# A nanobody against the active-site face of thioredoxin

The starting design is a nanobody (VHH) that sits over the active-site region of thioredoxin from Mycobacteriales. All structures and binding outcomes here come from computation, not measurement.

Target sequence: MVEAAAATFDAELQSSVPVLVDLWAPWCGPCRAMAPNLEKLAQQRAGRLKIVKLNVDQAPSSAARFHVQGIPLLVLHRDGREIGRLAGAVPLAQLQNWVDGQLSEVDR

Starting nanobody: QVQLVESGGGSVQPGGSLRLSCVVSGYISDLYEVGWFRQVPGKGLEWVSGIELDSGNTYYADSVKGRFTISQDNAKNTVYLQMNSLKPEDTAMYYCAAQDDSGYQYPRPQYWGKGTQVTVSS

Modelled complex:
Amino acid sequence: MVEAAAATFDAELQSSVPVLVDLWAPWCGPCRAMAPNLEKLAQQRAGRLKIVKLNVDQAPSSAARFHVQGIPLLVLHRDGREIGRLAGAVPLAQLQNWVDGQLSEVDR
Amino acid sequence: QVQLVESGGGSVQPGGSLRLSCVVSGYISDLYEVGWFRQVPGKGLEWVSGIELDSGNTYYADSVKGRFTISQDNAKNTVYLQMNSLKPEDTAMYYCAAQDDSGYQYPRPQYWGKGTQVTVSS
């Protein structure tokens, strides 16, 4: 799981596996509550999914590209393209199911 | 409706200390967190610190860790920011802000005070 700065964000999106971007801020309680779930997902999907955390306060230009209305916001990418979004904090099981479902729908 | 009133701002020399207070009133039963932001004129808001009201967990921006301490006094519905070892870079308008537990967060907290000025200069 990688924390991206504005200068490194585009490079972090370059990946042979899907990239899940977590748009968050340190003042966001639900974002902090989501962090353990993202850590566990990163461990469970190592080598098959890359997770990139983007602090919206430290990288506002990069965050603006996603048209963020609220946080936490998860944006899943495959082959350099956005394939899905999930708004708000969710339990680990729902996060797992959402990610797997999104990746399956693109393969259809 | 939630109201936030800051106090304790002022002028100090570098290395000095101030304690900011934020009195919280109104419909406070749903509040999740109270925190502090600051703004230098012509620049964006910078998050400084936050405290989760039920757990007491505290959080700090890297720029203030070890120098600032956030705390609460539930009997007075007041959140404090103790600011030690103040630097000229800490000069800003300081705002108290609060968030309820409605889930999905906006790009900023829902409730804000009017602010209190802190000036650190020789």
């Amino acid at each position: 799981m990688v924390e991206a700065a504005a200068a490194t964000f585009d490079a972090e999106l370059q990946s042979s596996v899907p990239v899940l971007v977590d748009l968050w801020a340190p003042w966001c309680g639900p974002c902090r509550a989501m962090a353990p779930n993202l850590e566990k997902l990163a461990q469970q999907r190592a080598g098959r999914l890359k997770i990139v955390k983007l602090n919206v306060d430290q990288a506002p230009s990069s965050a603006a590209r996603f048209h963020v209305q609220g946080i936490p916001l998860l944006v899943l990418h495959r082959d350099g393209r956005e394939i899905g979004r999930l708004a708000g904090a969710v339990p680990l099981a729902q996060l797992q199911n959402w990610v797997d479902g999104q990746l399956s729908e693109v393969d259809r | 409706q939630v109201q936030l009133v800051e106090s304790g701002g002022g002028s100090v020399q570098p290395g000095g200390s101030l304690r900011l207070s934020c009195v919280v009133s109104g419909y406070i039963s749903d509040l999740y967190e109270v925190g502090w932001f600051r703004q230098v004129p012509g620049k964006g808001l910078e998050w400084v610190s936050g405290i989760e009201l039920d757990s007491g967990n505290t959080y700090y921006a890297d720029s203030v860790k070890g120098r600032f301490t956030i705390s609460q006094d539930n009997a007075k519905n007041t959140v404090y920011l103790q600011m030690n070892s103040l630097k000229p870079e800490d000069t800003a308008m300081y705002y108290c802000a609060a968030q309820d537990d409605s889930g999905y967060q906006y790009p900023r907290p829902q409730y804000w005070g009017k602010g209190t000025q802190v000036t650190v200069s020789s």

Numbering runs sequentially along each chain and follows no antibody scheme. Binder E33 in CDR1 and E52 in CDR2 form salt bridges with target R32, and binder Y59 lies against the same arginine. Framework F37 and W47, together with P109 in CDR3, surround target W27, and W47 also meets target P26. Elsewhere in CDR3, Y104 rests on target G70 and A87, while Q105 covers target C28 and P30 and shares a backbone hydrogen bond with target I71.

Each mutant is made from the running best, initially this design, and all substitutions are in the binder.

## Around target R32 and the CDR3 loop

Y to L at position 59 with Y to F at position 106 gives a poorer predicted binder. Y59 lies against target R32, while Y106 only grazes target W27 and Q69 through I71. The mutant cannot be placed reliably, and the effects of losing a ring and losing a hydroxyl cannot be separated.

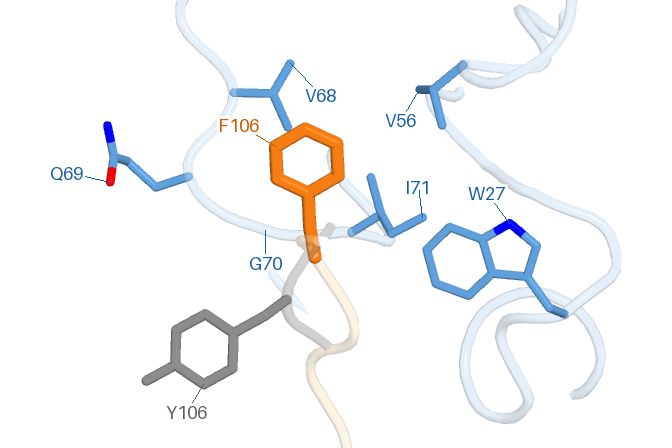
Y to F at position 106 near target W27 and Q69 through I71, with the old side chain gray, the new one orange and target residues blue. Only one of the repeated predictions is pictured each time, with dashes for its possible hydrogen bonds; some don't hold up in repeat predictions, and the text doesn't count them.

Y to N at position 32 with E to K at position 33 is a predicted loss. Binder Y32 brushes target G29, and E33 pairs with target R32. No dependable pose emerges, but a lysine would put positive charge beside that arginine, making repulsion a plausible contributor.

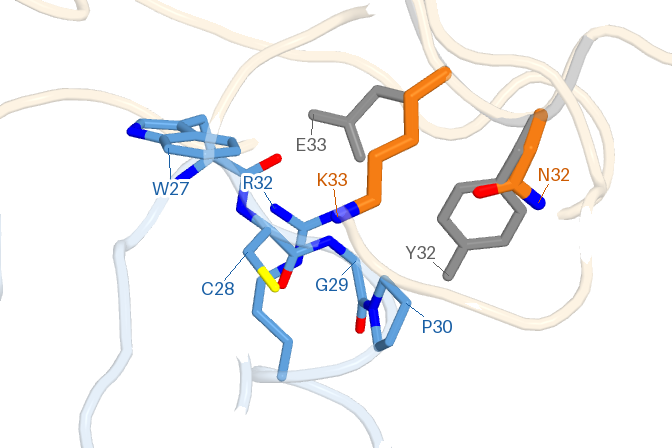
Y to N at position 32 and E to K at position 33, overlaid on the earlier pose near target G29 and R32.

E to D at position 33 with R to W at position 108 is predicted to bind more weakly. Aspartate keeps the charge but may be too short to pair well with target R32. Tryptophan adds bulk where R108 hardly reaches target W27. The pose is too uncertain to confirm either explanation.

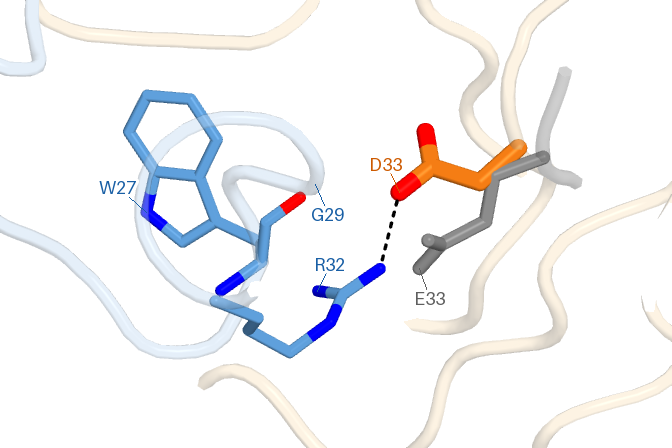
E to D at position 33, with target W27, G29 and R32.

E to W at position 52 with Y to N at position 104 is predicted to destabilize the complex. The pair removes an acidic partner of target R32 and the ring covering target G70 and A87. Either could matter, and the new contacts are unresolved.

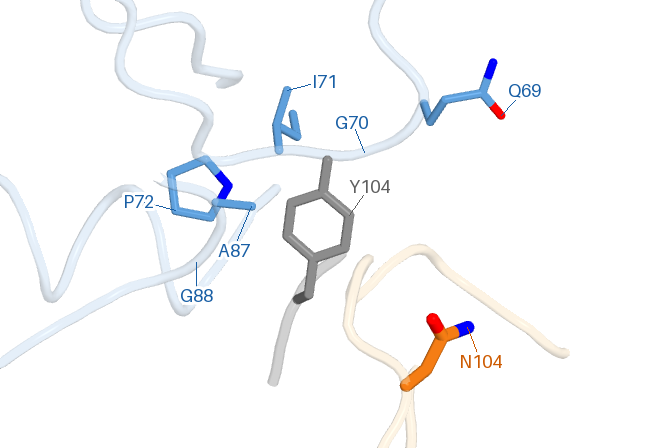
Y to N at position 104, overlaid on the earlier pose near target G70 and A87.

P to V at position 107 with R to P at position 108 leaves predicted binding about unchanged. Both original residues skim target W27, and P107 also skims target Q69, so there may be little to lose. The mutant has no reliable pose, and the starting design remains the running best.

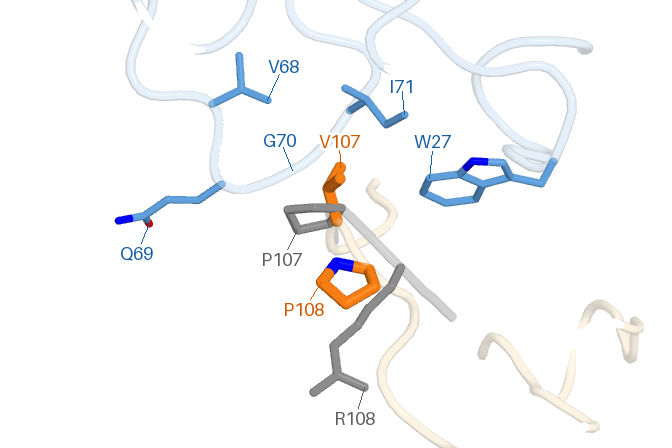
P to V at position 107 and R to P at position 108, with target W27 and Q69.

## CDR3 between target W27 and I71

Q to Y at position 105 with P to L at position 107 is a predicted gain and becomes the running best. Y105 keeps the backbone bond to target I71 and the contacts with C28 and P30, and adds packing against target W27. L107 reaches target V56 and V68. An aromatic ring and a larger aliphatic chain appear to suit this nonpolar surface, though neither can be credited alone.

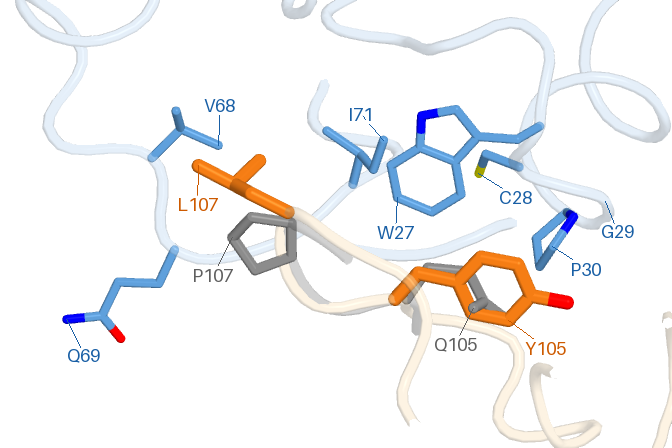
Q to Y at position 105 and P to L at position 107, with target W27, P30, V68 and I71.

Y to F at position 105 with R to F at position 108 is a large predicted loss. The ring that meets target W27, C28 and P30 loses its hydroxyl, and a peripheral charged residue turns hydrophobic. With no trustworthy pose, the contacts do not explain the size of the drop.

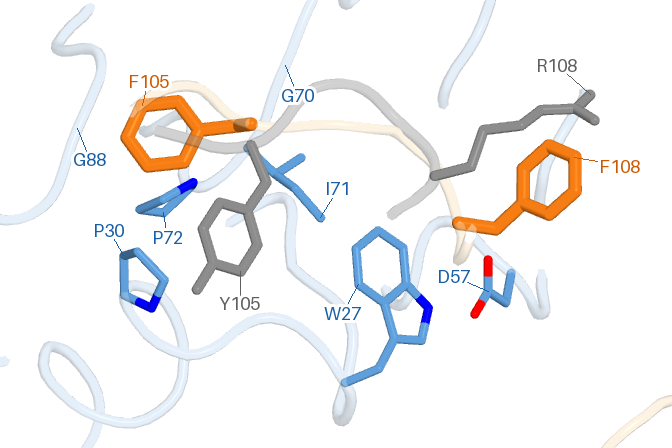
Y to F at position 105 and R to F at position 108, with target W27, P30 and I71.

Y to R at position 106 with L to Y at position 107 makes a poorer predicted binder. Position 106 stays marginal, and Y107 meets target V56 and V68 just as leucine does. These similar contacts leave the result unexplained.

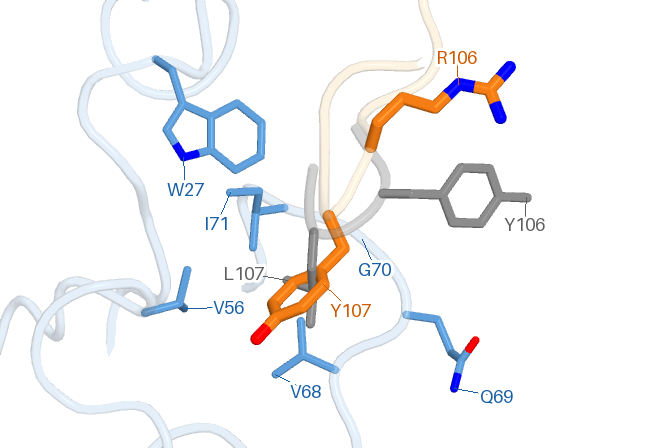
Y to R at position 106 and L to Y at position 107, with target W27, V56 and V68.

## The partners of target R32, V68 and W27

Y to L at position 59, now alone, is predicted to destabilize the complex. Leucine's placement is uncertain, but the isolated substitution suggests that tyrosine suits target R32 better, perhaps because an aromatic face can stack against the flat, positive guanidinium group.

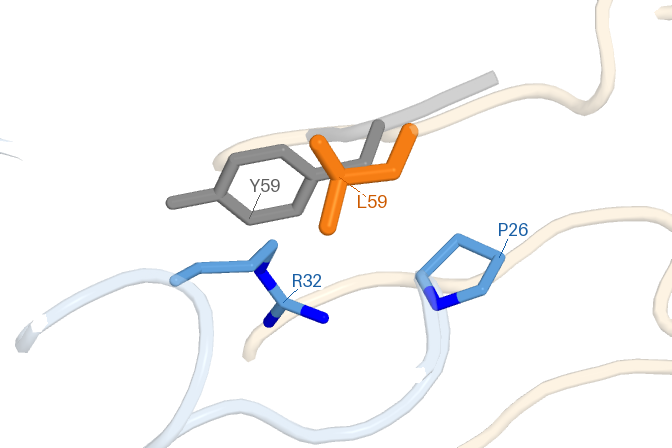
Y to L at position 59, with target P26 and R32.

E to A at position 33 with L to S at position 107 is predicted to bind far more weakly. Alanine cannot form the salt bridge to target R32, and small, polar serine is unlikely to replace leucine against target V56 and V68. Two separate patches probably suffer together, although no clear pose shows it.

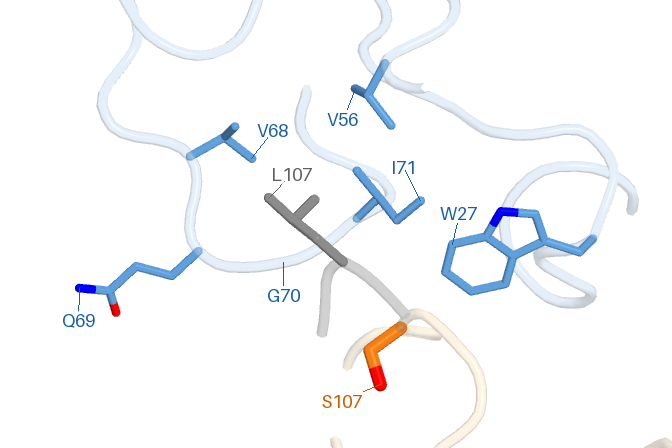
L to S at position 107, overlaid on the earlier pose near target V56 and V68.

Y to V at position 59 with P to L at position 109 gives a much poorer predicted binder. The ring beside target R32 disappears again, along with a proline that rests on target W27 and may stiffen CDR3. How this mutant sits is unresolved.

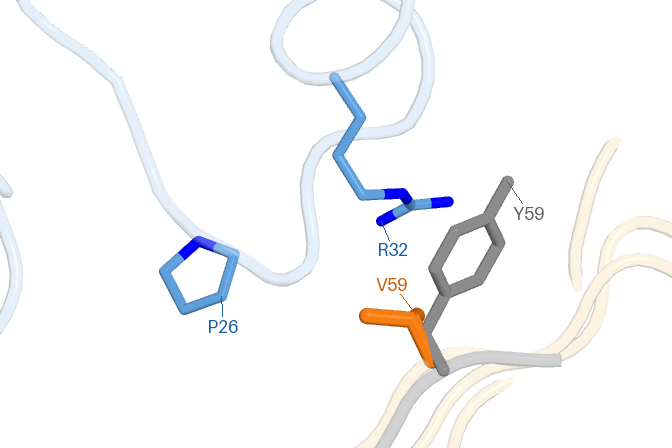
Y to V at position 59, with target P26 and R32.

## CDR3 along the target loops at Q69 and A89

G to D at position 103 is predicted to stabilize the complex, and it joins Y105 and L107 in the running best. The backbone bond to target A89 persists, and the new contacts arise elsewhere. Binder Y104 now meets target G88, while L107 reaches target W27 and forms a backbone hydrogen bond with target Q69. Replacing flexible glycine may settle the loop into a closer fit.

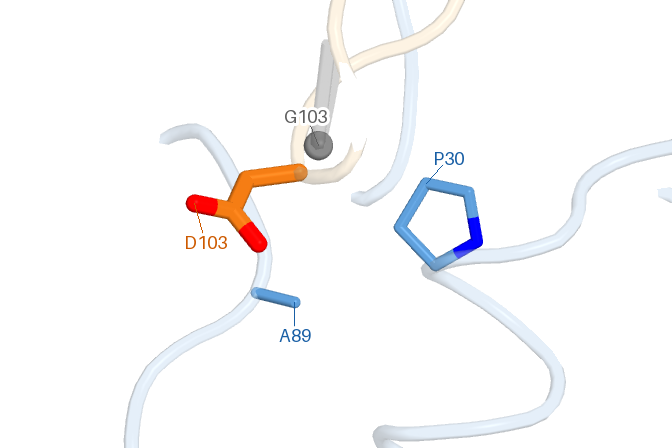
G to D at position 103, with target P30 and A89.

Y to N at position 106 is a predicted loss. Neither side chain has much contact with the target, but the neighbors shift. Binder L107 gives up its packing on target W27 and Q69 and its bond to Q69. Binder Q99 and P109 gain contact with W27, including a hydrogen bond from Q99, apparently without compensating. Position 106 may act through loop shape.

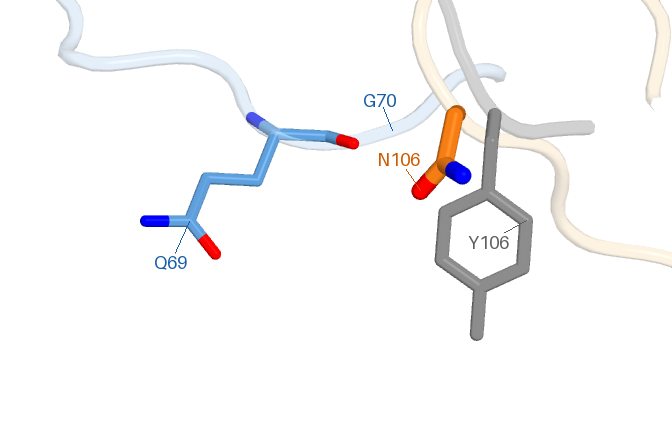
Y to N at position 106, with target Q69 and G70.

Y to E at position 106 with L to P at position 107 is predicted to bind more weakly. E106 stays peripheral. P107 holds only target V68, losing W27, Q69 and I71, while binder Q99 and P109 move against W27. Proline has no backbone NH to donate, which may explain the missing bond to Q69.

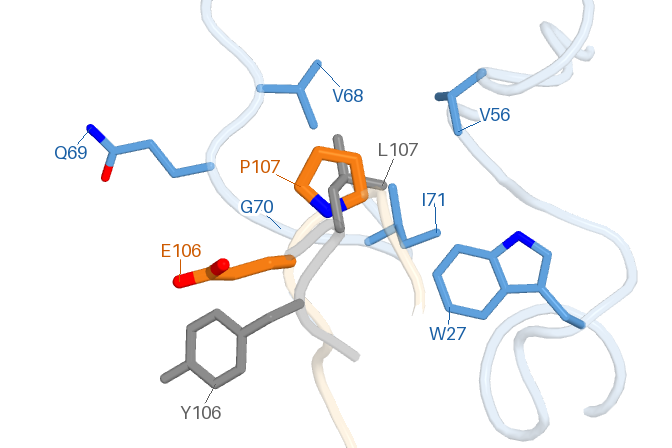
Y to E at position 106 and L to P at position 107, with target W27, V68 and Q69.

Y to R at position 104 is a large predicted loss. Tyrosine hydrogen-bonds to the backbone of target G70 and covers G70, I71, A87 and G88, whereas arginine merely brushes I71 and A87. Binder D103 also loses its bond to target A89, and L107 leaves target W27 and V68. The ring seems to anchor the whole loop on this glycine-rich surface.

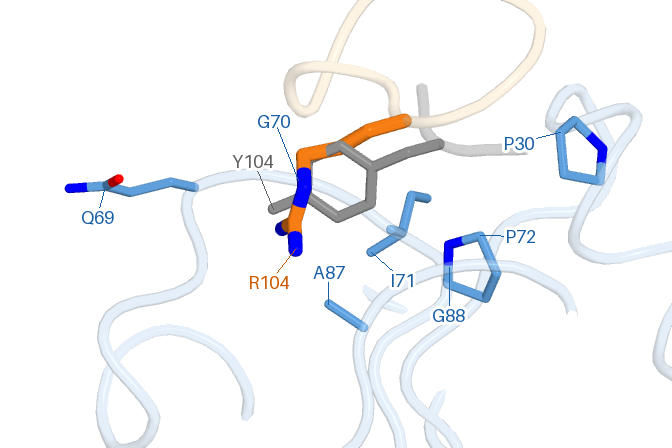
Y to R at position 104, with target G70, I71, A87 and G88.

Q to N at position 99 with Y to E at position 106 is predicted to bind more tightly, and both enter the running best. Position 99 loses its faint contact with target W27, and E106 stays at the margin. Binder E33 gains a hydrogen bond to the backbone of target G29. This suggests a small change in seating, but the contacts do not reveal which substitution is responsible.

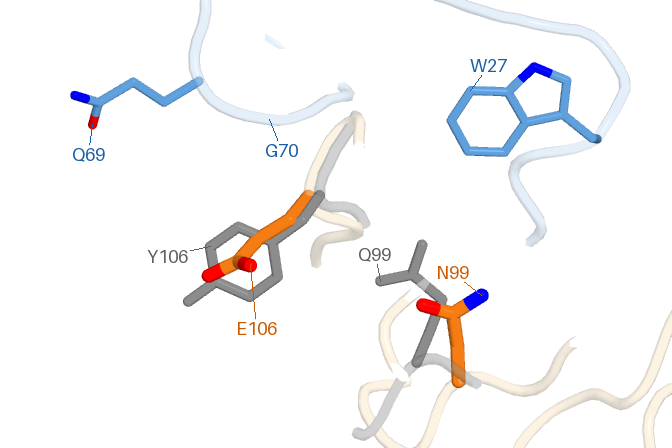
Q to N at position 99 and Y to E at position 106, with target W27, Q69 and G70.

Y to M at position 104 with Y to R at position 105 is predicted to destabilize the complex severely. Most packing survives, but M104 lacks the bond to target G70 and R105 no longer covers target G29. Binder L107 loses its bond to target Q69 and its contact with G70. Flexible chains may fit less snugly than rings, and arginine brings charge to a nonpolar patch.

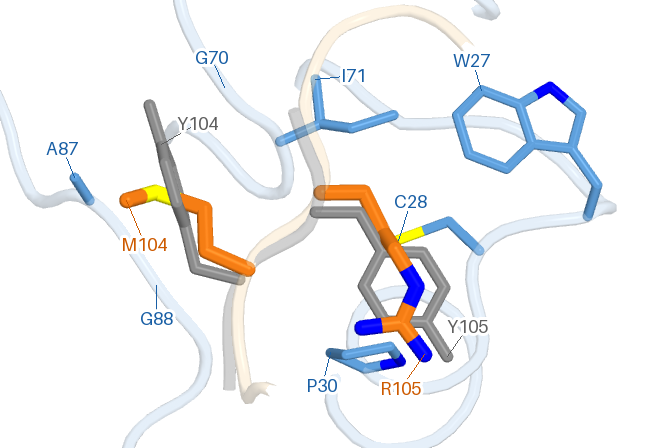
Y to M at position 104 and Y to R at position 105, with target W27, P30, G70 and A87.

Y to N at position 104 with Y to D at position 105 gives a far poorer predicted binder. No credible pose results. These short polar side chains probably cannot cover what the tyrosines do, from target W27 and P30 across to A87 and G88.

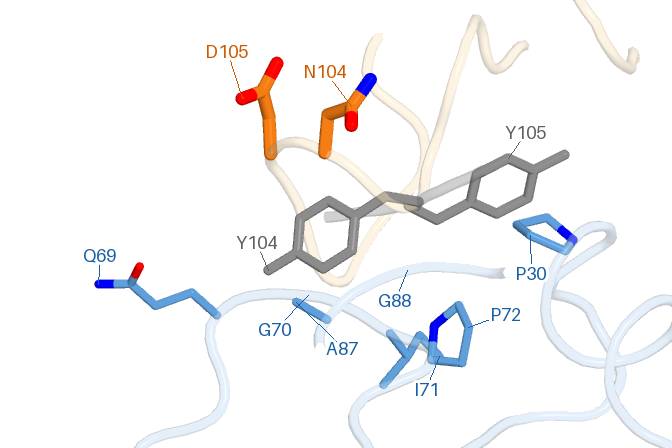
Y to N at position 104 and Y to D at position 105, overlaid on the earlier pose near target P30, I71 and A87.

## The whole interface

The overall best carries N99, D103, Y105, E106 and L107. It is a far better predicted binder than the start, and its interface is modelled with moderate confidence.

Final nanobody: QVQLVESGGGSVQPGGSLRLSCVVSGYISDLYEVGWFRQVPGKGLEWVSGIELDSGNTYYADSVKGRFTISQDNAKNTVYLQMNSLKPEDTAMYYCAANDDSDYYELRPQYWGKGTQVTVSS

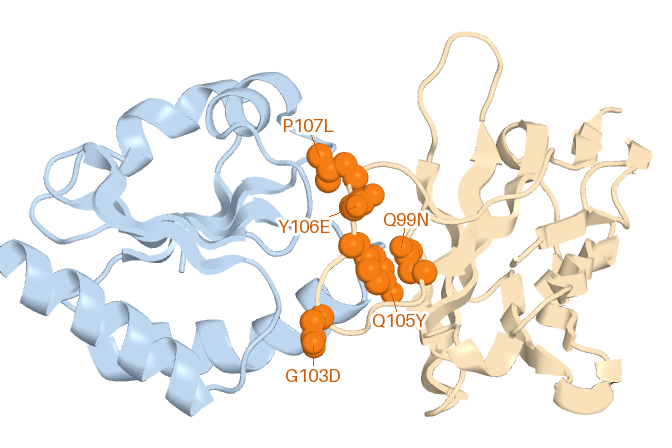
The final complex, with the target pale blue, the binder pale orange and side chains that differ from the start as orange spheres.

The predictions favor a CDR3 whose backbone pairs with target A89, I71 and Q69 through binder positions 103, 105 and 107. They favor tyrosine at 104 over target G70 and G88, tyrosine at 105 over target W27 through P30, and leucine at 107 against target W27, V68 and I71. Aspartate is preferred to glycine at 103, and N99 with E106 helps as a pair, apparently indirectly.

Outside CDR3, the favored design keeps acidic E33 and E52 and aromatic Y59 around target R32. Framework F37 and W47 still flank target W27, though neither is varied here. The predictions disfavor arginine at 104, leucine at 59 and asparagine at 106. Less directly, the paired substitutions argue against charge at 105, proline or serine at 107, and altering the glutamates that meet target R32.